# Swap by Swap: An Antibody Fv on a Nucleotidyltransferase-Domain Protein

The surface this binder covers is a patch where helices meet loops: a run of acidic side chains on one helix, with greasy and aromatic residues close by. It belongs to a polymerase beta nucleotidyltransferase domain-containing protein from unclassified Elusimicrobiota, and the sequence shown may be one domain of it. The binder is an antibody Fv, with chains VH and VL. All structures and effects here come from computation on modelled interfaces; none was measured in an experiment.

Target sequence: MTNKEAEKWAIEEARRITRSILKGRDVRTWLFGSRAAGNARSFSDIDIALDAGAKPVTRELLVRLSCALEESNIPFRVDIVDIHNVSPAVRENIEKDGQLWTD

Starting binder: VH: EVQLQQSGAELVKPGASVKLSCTASGFSIKFLKLHWVKQRPEQGLEWIGRIDAEDGDTKYDPKFQGKATITADTSSNSAYLQLSSLTSEDTAVYYCSRLQPRRNESYWGQGTLVTVSA VL: DIQMTQSPSSLSASLGGKVTITCKASQDIRFNLAWYQHKPGKGPRLLIHYASILAPGIPSRFSGSGSGRDYSFSISNLEPEDIATYYCLQTNDLPTFGGGTKLEIK

Predicted complex (target, then binder):
Amino acid sequence: MTNKEAEKWAIEEARRITRSILKGRDVRTWLFGSRAAGNARSFSDIDIALDAGAKPVTRELLVRLSCALEESNIPFRVDIVDIHNVSPAVRENIEKDGQLWTD
Amino acid sequence: EVQLQQSGAELVKPGASVKLSCTASGFSIKFLKLHWVKQRPEQGLEWIGRIDAEDGDTKYDPKFQGKATITADTSSNSAYLQLSSLTSEDTAVYYCSRLQPRRNESYWGQGTLVTVSA
Amino acid sequence: DIQMTQSPSSLSASLGGKVTITCKASQDIRFNLAWYQHKPGKGPRLLIHYASILAPGIPSRFSGSGSGRDYSFSISNLEPEDIATYYCLQTNDLPTFGGGTKLEIK
Repeated sequence: MTNKEAEKWAIEEARRITRSILKGRDVRTWLFGSRAAGNARSFSDIDIALDAGAKPVTRELLVRLSCALEESNIPFRVDIVDIHNVSPAVRENIEKDGQLWTD
Repeated sequence: EVQLQQSGAELVKPGASVKLSCTASGFSIKFLKLHWVKQRPEQGLEWIGRIDAEDGDTKYDPKFQGKATITADTSSNSAYLQLSSLTSEDTAVYYCSRLQPRRNESYWGQGTLVTVSA
Repeated sequence: DIQMTQSPSSLSASLGGKVTITCKASQDIRFNLAWYQHKPGKGPRLLIHYASILAPGIPSRFSGSGSGRDYSFSISNLEPEDIATYYCLQTNDLPTFGGGTKLEIK
């Protein structure tokens, strides 16, 4: 497996884990940051944003997602944020360059 | 401070059982996996098994099936290793660990010496 | 399960020198390989994960490479604190350690 294949696998694995834990919940997920914008350097963090609508997701759900991603074989750091807890600049970046993940 | 604190050294007789503990401080084990590793002086490191603290699911190396039983208690933030039917081959240092080779951090306990002596 | 064959079992080398340790897996482990340093009286220390990524705080004189079944680990510019036993660990399936390599510096 090449380094490019490993990076592609890591992003898809992060998507799979995140969507699996969120199955049955009305929570949208986005890949954002340098990887979504197409300017990531090798082994850059994977940035994920959650949008559950009117209110942020529970702290327990955030901890569960974080732990699952840390316990996986994903070699990169995966940062998870709730869209309600980010700066307006970060929210604009998600809206501009974010990639929505679907089931 | 983040650490895994293990129970003290054990001196036990052949045929007995022993239960070792590993308590996390500075983080919760609730959604994590905890692993146990055996170290004998001349045989190196051997992975014994792990427990998923969320649902109690365990996996073991086949060599330790029937020898080792791993449990966890999220209310005490602890994992346990029970070794049964002890023999001289069980004399070793036993480590608990988060064992996260793909993460930038790895947390290991200080080790517990088990000595099996008639 | 996946077996790891680590070579050599022991090494002796000079300060400032370079050593290389190899691990061969019984099947493709897809870069899911870590390298650990173990000193008496201490828990193992993670040096490298995912075959080639240095753990935080680990000097660049440690390096790893490989793919598929075949992986290598090197220490350049050997220092006295590098006296230890080194292990590979695969995590593609149920974790298994290599047999270890005792490094001595003469």

Residues are numbered sequentially along each chain shown. On the target, the helices supply A6, W9, E60, V63, R64, C67, L69, E70 and E71, and the loops supply M1, F43, S72, N73, I74, P75 and F76. In the starting model, VH lies over the acidic helix: K30 pairs with E60, R98 with E70 and E71, and F31 and L32 pack around C67. VL sits nearer the loops, around M1, F43, N73 and P75. Each round tests one swap, or two together, against the baseline, which is the best design so far. For each question, try an answer before reading on.

1. Should T91F in VL be considered a gain-of-binding variant? No, binding is predicted to be neutral, and the baseline stays as it is. T91 makes a hydrogen bond to the target's N73 through its backbone. F91 loses that bond and only grazes the target's R28. The whole binder also settles differently in this model, so the contacts don't explain why the two designs come out level.

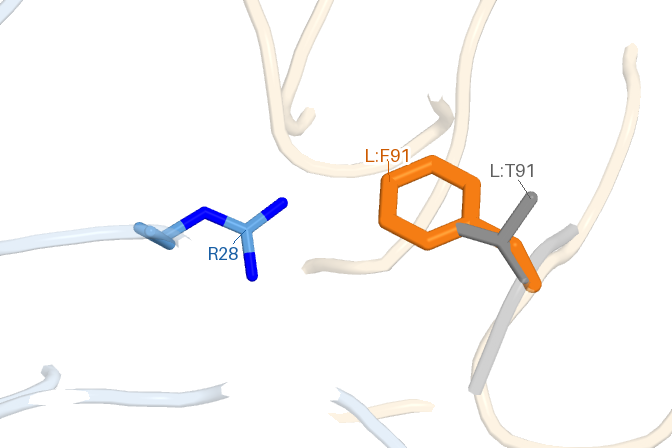
T91F in VL, with the old side chain gray, the new one orange and the target's R28 blue; the old binder is laid onto the new pose. Here and below, any dashes link polar atoms that lie close in one sampled model; the description keeps to bonds found in a majority of the models.

2. Does K30N in VH do anything to binding at all? Yes, it is predicted to weaken it, so K30 stays in the baseline. K30 sits in CDR-H1 and forms a salt bridge with the target's E60. The model can't place N30 reliably. A likely reason for the loss is charge: asparagine is neutral and can't replace the salt bridge.

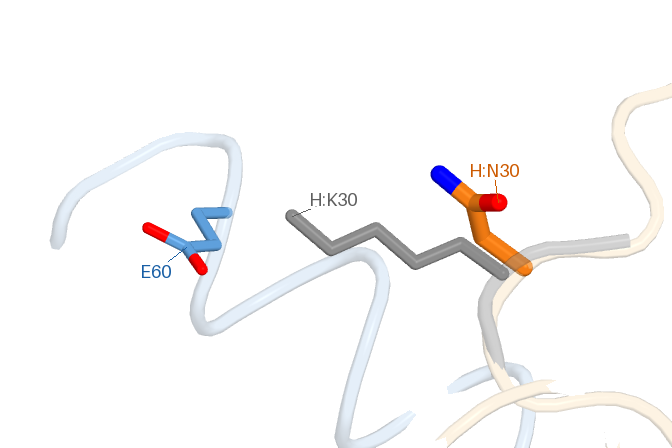
K30N in VH, shown with the target's E60.

3. Briefly: R103H in VH / I53M in VL, and binding? The pair is predicted to improve it, and both swaps join the baseline. R103 had a salt bridge with the target's E70 but also sat close to the like-charged R77; H103 makes only light contact with E70. In VL, I53 packed against F43, while M53 reaches P75 and F76. T91 in VL gains a hydrogen bond to N73, and R30 in VL lets go of M1. Relief of the charge clash with R77 may contribute, but the two swaps were never separated, so neither can claim the gain.

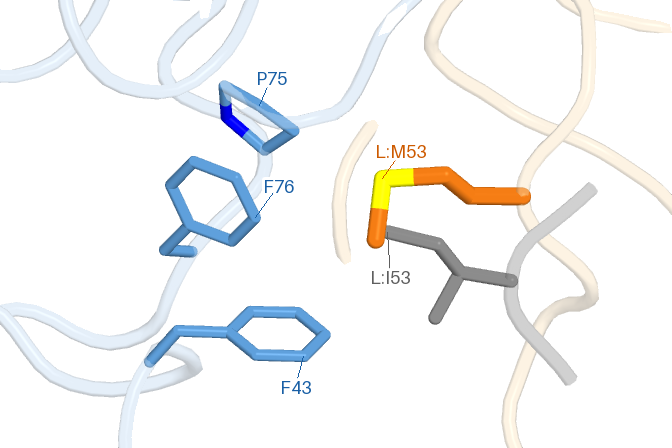
I53M in VL, shown with the target's F43, P75 and F76.

4. Would L32N in VH strengthen how the binder grips the target? No, it is predicted to weaken the grip severely, and L32 stays. L32 is a CDR-H1 side chain resting against the target's C67 and E71. N32 has no dependable position in the model. The probable problem is polarity, since asparagine is a poor replacement for a greasy side chain in a packed spot.

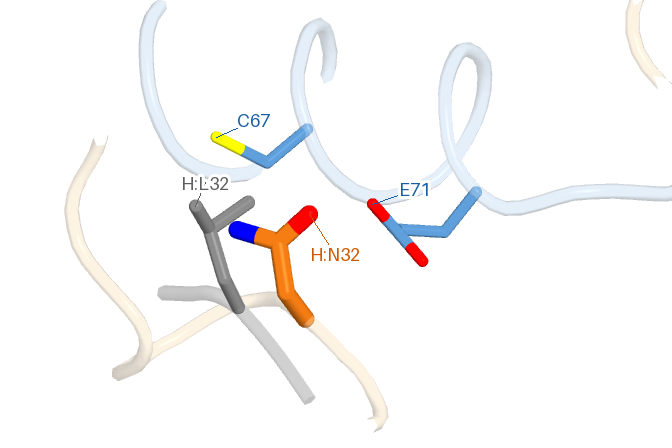
L32N in VH, shown with the target's C67 and E71.

5. Should F31Y/K33I in VH be considered a gain-of-binding variant? No, it is predicted to lose a great deal of binding, and the baseline is unchanged. F31 packs among E60, V63, R64 and C67 on the target. Its neighbor K33 holds E71 twice, with a backbone hydrogen bond and a side-chain salt bridge. Neither replacement is placed with confidence. Isoleucine has no charge to offer E71, which may account for part of the loss, but the pair doesn't show how much belongs to F31Y.

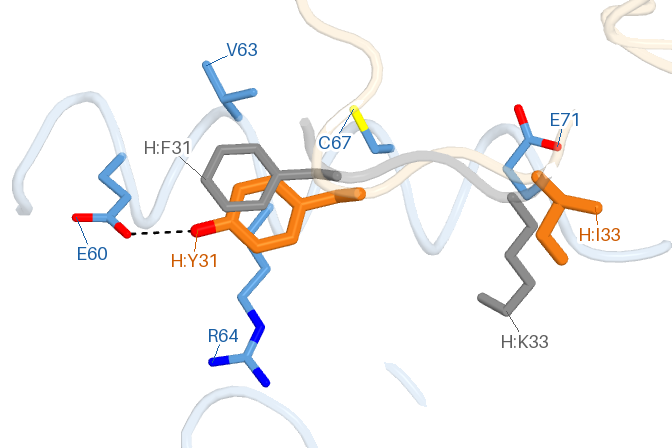
F31Y/K33I in VH, shown with the target's E60, V63, R64, C67 and E71.

6. Does P101G in VH / F31H in VL do anything to binding at all? Not really; the prediction is neutral, and neither swap is kept. P101 lightly touches S72 and N73 on the target, and G101 lightly touches E70 instead. In VL, H31 packs on M1 just as F31 did, although M53 loses its contact with F76. With so little resting on either side chain, a small effect is unsurprising.

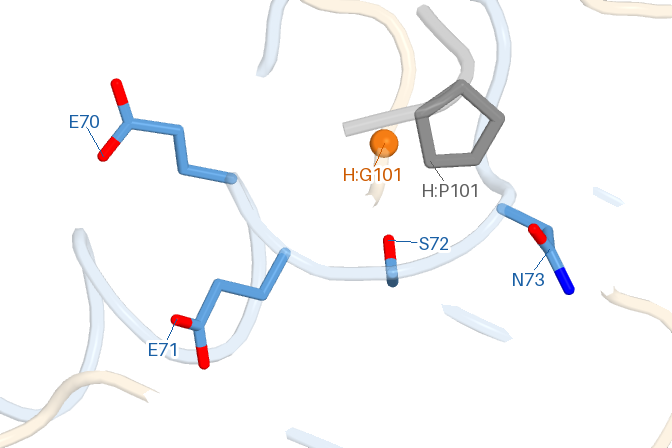
P101G in VH, shown with the target's E70, E71, S72 and N73.

7. Briefly: L32Y/R102W in VH, and binding? The pair is predicted to impair it badly, and the baseline keeps L32 and R102. L32 packs on the target's C67 and E71, while R102, in CDR-H3, packs on E70, I74 and P75. Neither new aromatic side chain gets a trustworthy position. Both swaps add bulky rings, which may not fit here, but this round can't say which one does the harm.

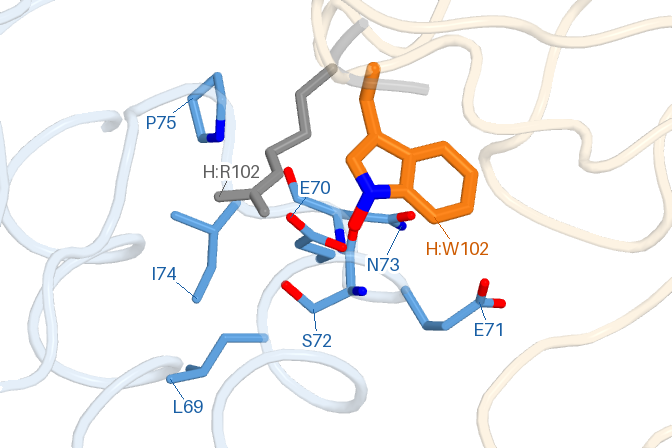
R102W in VH, shown with the target's L69, E70, E71, S72, N73, I74 and P75.

8. Would Q100I in VH strengthen how the binder grips the target? Yes, it is predicted to strengthen binding, and I100 enters the baseline. Q100 made only slight contact with the target's E70 and E71. I100 packs against both, at the cost of L32's contact with E71. Isoleucine is greasier than glutamine, so it probably gains more from being buried against the carbon-rich parts of those side chains.

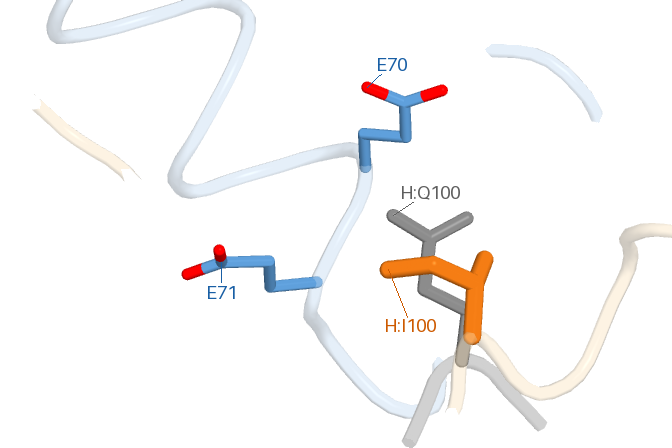
Q100I in VH, shown with the target's E70 and E71.

9. Should L32R in VH be considered a gain-of-binding variant? No, it is predicted to lose binding heavily, and L32 remains. That may surprise, because R32 still packs on the target's C67, adds E71 and forms a salt bridge with E70. Elsewhere, though, K33 loses both its packing and its salt bridge with E71, and I100 no longer packs on E70. The new positive charge seems to displace good contacts rather than add to them.

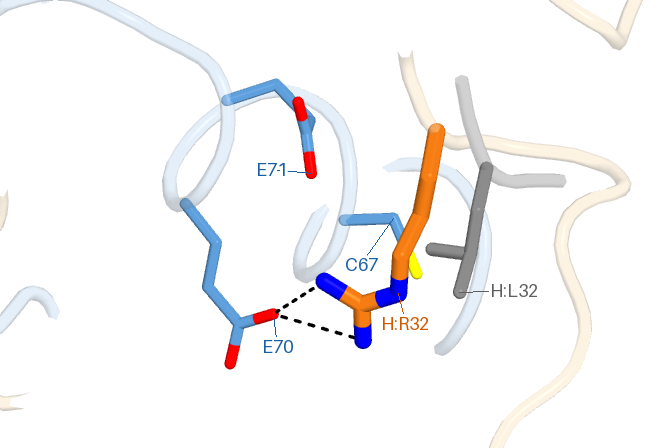
L32R in VH, shown with the target's C67, E70 and E71.

10. Does H49I in VL do anything to binding at all? Yes, it is predicted to weaken it greatly, so H49 stays. H49 is a framework residue that packs on the target's P75, and I49 has no lasting contact with the target. In VH, K33 loses its packing and salt bridge with E71, and R98 loses its salt bridge with E70. New contacts from L32, R102 and H103 don't make up for this. The lost charge pairs may explain the size of the drop, though why a VL swap disturbs them is unclear.

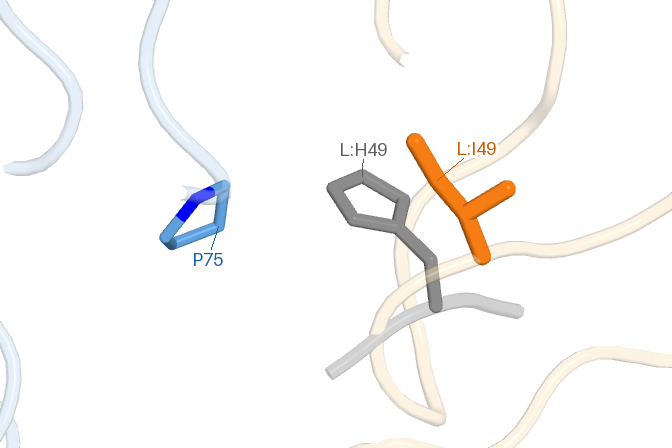
H49I in VL, shown with the target's P75.

11. Briefly: R102Y in VH, and binding? It is predicted to impair it, and the baseline holds. The side chain of R102 hydrogen-bonds to the backbone of the target's E70 and I74 and packs on E70, P75 and F76. Y102 merely brushes E70 and N73. H103 also loses its hydrogen bond to E70, and I100 its packing there. Tyrosine is shorter than arginine, and probably can't keep as many of these contacts.

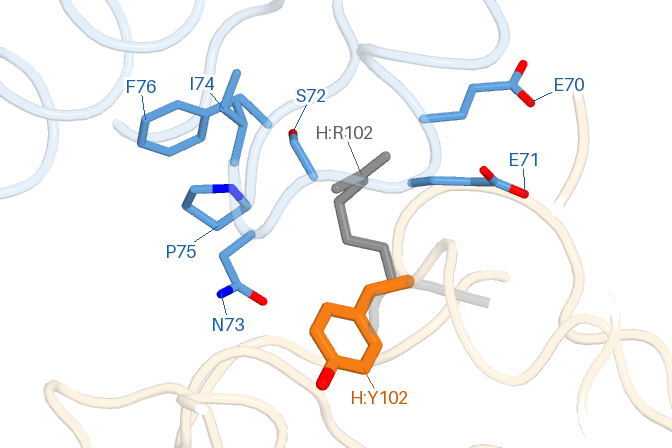
R102Y in VH, shown with the target's E70, E71, S72, N73, I74, P75 and F76.

12. Would L32R/R102G in VH strengthen how the binder grips the target? No, it is predicted to weaken the grip severely, and neither swap is kept. R32 again finds C67, E70 and E71 on the target while K33 loses E71. G102, with no side chain to speak of, gives up R102's hydrogen bonds and leaves only faint contacts. Since L32R alone already did great harm, the share due to R102G stays unknown.

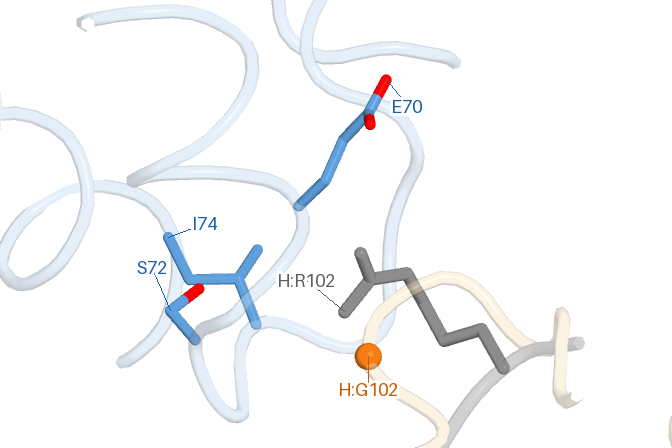
R102G in VH, shown with the target's E70, S72 and I74; the old binder is laid onto the new pose.

13. Should H103K in VH be considered a gain-of-binding variant? No, it is predicted to lose binding, and H103 stays. H103 packs on the target's E70 and hydrogen-bonds to it. K103 turns to R77 instead, packing there and hydrogen-bonding to the backbone of V78. Lysine against arginine sets like charges side by side, a plausible reason for the loss.

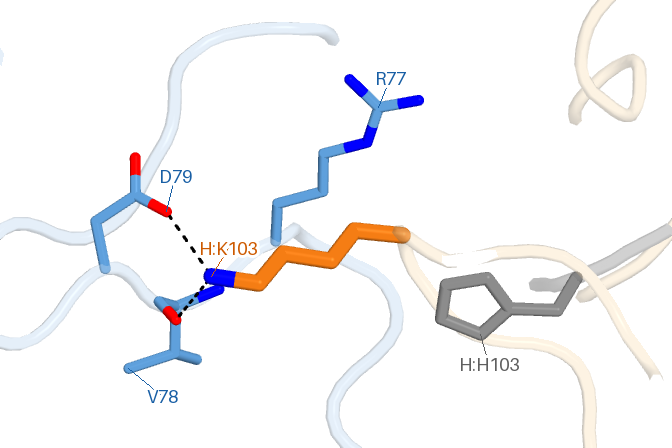
H103K in VH, shown with the target's R77, V78 and D79; the old binder is laid onto the new pose.

14. Does R98L/R102H in VH do anything to binding at all? Yes, it is predicted to weaken it strongly, and both arginines stay. R98 forms salt bridges with the target's E70 and E71, and R102 holds the nearby loop. Neither new side chain has a reliable position. Leucine can't pair with acids, which likely hurts, but the two effects can't be separated.

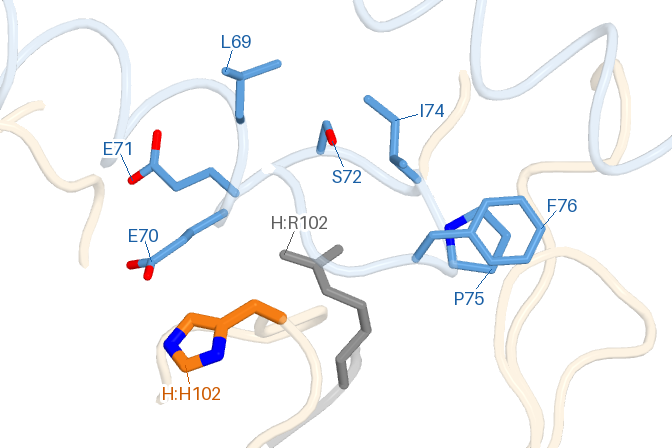
R102H in VH, shown with the target's L69, E70, E71, S72, I74, P75 and F76.

15. Briefly: F31R in VH / Y50F in VL, and binding? The pair is predicted to impair it badly, and the baseline is unchanged. R31 forms a salt bridge with the target's E60 and still packs on V63 and C67, but loses R64. F50 keeps all of Y50's packing on A6, W9 and P75. Meanwhile L32 leaves C67, and K33 loses its packing and salt bridge with E71. Trading an aromatic ring for a charge may suit this spot poorly, though F31R was not tested alone.

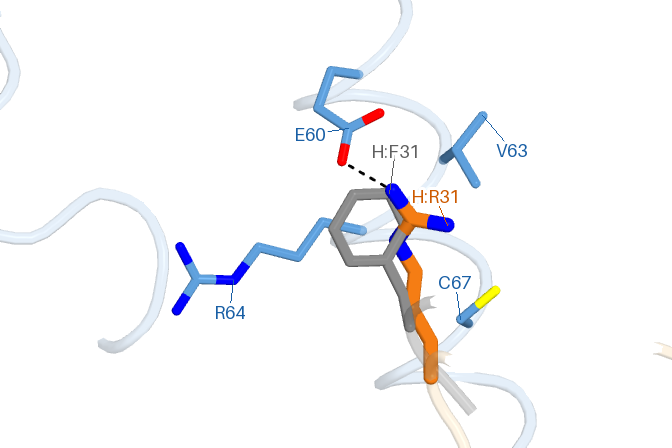
F31R in VH, shown with the target's E60, V63, R64 and C67.

16. Would R102W in VH strengthen how the binder grips the target? No, binding is predicted to stay roughly where it was, so R102 is retained. W102 keeps a hydrogen bond to the backbone of the target's I74, packs on P75 and F76, and adds R77. It loses the contacts with E70. Tryptophan's large aromatic surface probably compensates for the missing charge. This also makes R102W a less likely culprit in the earlier pairing with L32Y, although that baseline still had Q100.

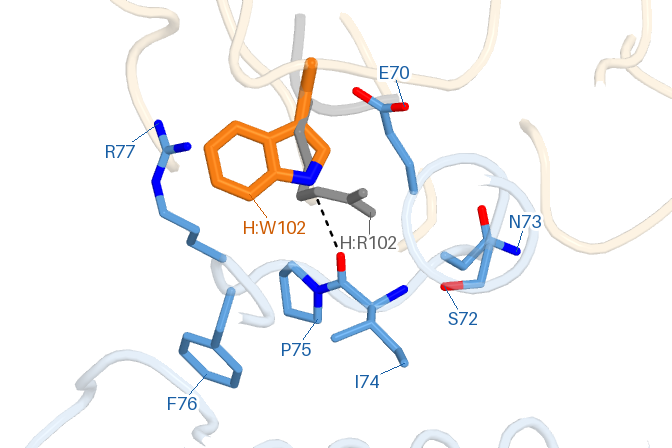
R102W in VH, shown with the target's E70, S72, N73, I74, P75, F76 and R77.

17. Should L32F in VH be considered a gain-of-binding variant? No, it is predicted to lose binding heavily, and L32 stays. L32 packs on the target's C67, while F32 has no settled position. Phenylalanine is greasy too, so polarity can't be the explanation here; its larger ring may simply not fit.

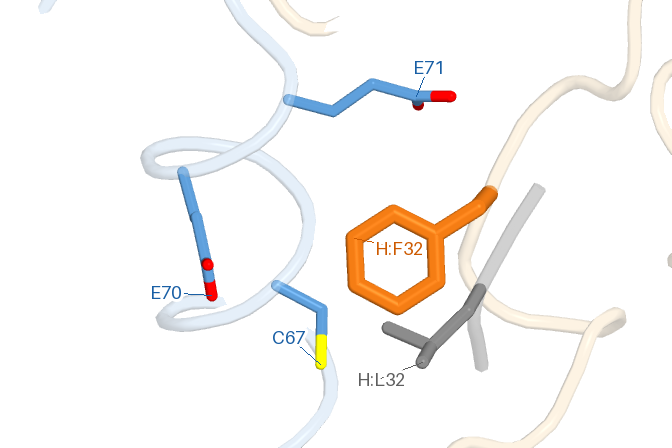
L32F in VH, shown with the target's C67, E70 and E71.

18. Does L32Y/R102A in VH do anything to binding at all? Yes, it is predicted to weaken it greatly, and the baseline stands. Y32 packs on the target's C67, E70 and E71 and hydrogen-bonds to E70, yet F31 loses E60, H103 loses its hydrogen bond to E70, and M53 in VL loses P75. A102 packs only on N73. Alanine is too small to replace arginine's reach, a likely part of the loss, but the pair leaves the blame shared.

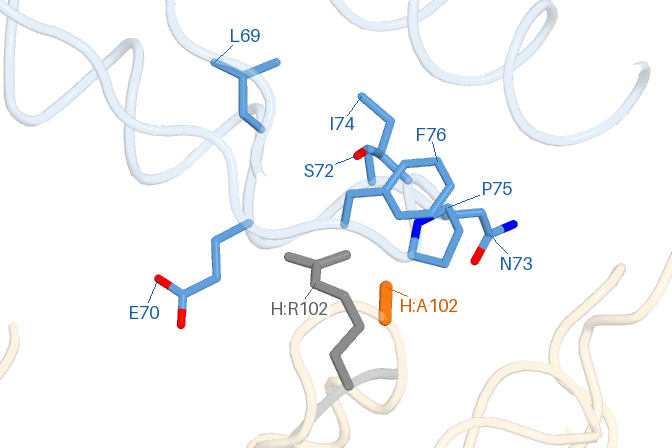
R102A in VH, shown with the target's L69, E70, S72, N73, I74, P75 and F76.

The best design is therefore the start plus Q100I and R103H in VH and I53M in VL. It is predicted to bind far better than the start, with moderate confidence in the modelled interface.

Final binder: VH: EVQLQQSGAELVKPGASVKLSCTASGFSIKFLKLHWVKQRPEQGLEWIGRIDAEDGDTKYDPKFQGKATITADTSSNSAYLQLSSLTSEDTAVYYCSRLIPRHNESYWGQGTLVTVSA VL: DIQMTQSPSSLSASLGGKVTITCKASQDIRFNLAWYQHKPGKGPRLLIHYASMLAPGIPSRFSGSGSGRDYSFSISNLEPEDIATYYCLQTNDLPTFGGGTKLEIK

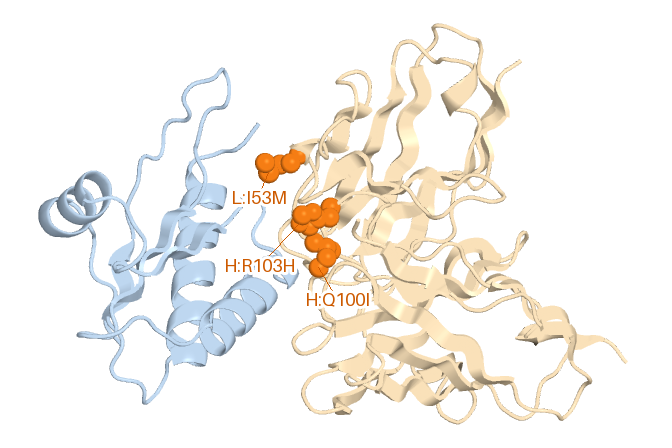
The whole final complex, with the target pale blue, the binder pale orange and the side chains that differ from the start as orange spheres.

What does this target want from a binder? Above all, the predictions favor positive charge facing its acidic helix. In VH, K30 serves E60, and losing it costs binding. K33 and R98 serve E70 and E71; they were replaced only in pairs, so their own weight is less certain, but K33's salt bridge also disappears in several of the worst designs.

Between those charges, the predictions favor a snug, greasy fit. VH L32 should stay leucine: asparagine, arginine and phenylalanine each do great harm alone, and tyrosine fails in both of its pairings. VH F31 looks best left aromatic, though its swaps were never tested alone. At VH 100, isoleucine is preferred to glutamine.

Near the loops, VH 102 needs a large side chain that can reach I74, P75 and F76. Arginine and tryptophan come out level and tyrosine is worse, while glycine, alanine and histidine appear only in failing pairs. In VL, H49 should keep its packing on P75, and methionine at 53 belongs to a winning pair. VL T91 tolerates phenylalanine.

What should be avoided? One thing is a lysine at VH 103, beside the target's R77; histidine is favored there. Another is judging a swap by its new contacts alone: at VH 32, arginine gains a salt bridge and the design is still predicted to bind far worse.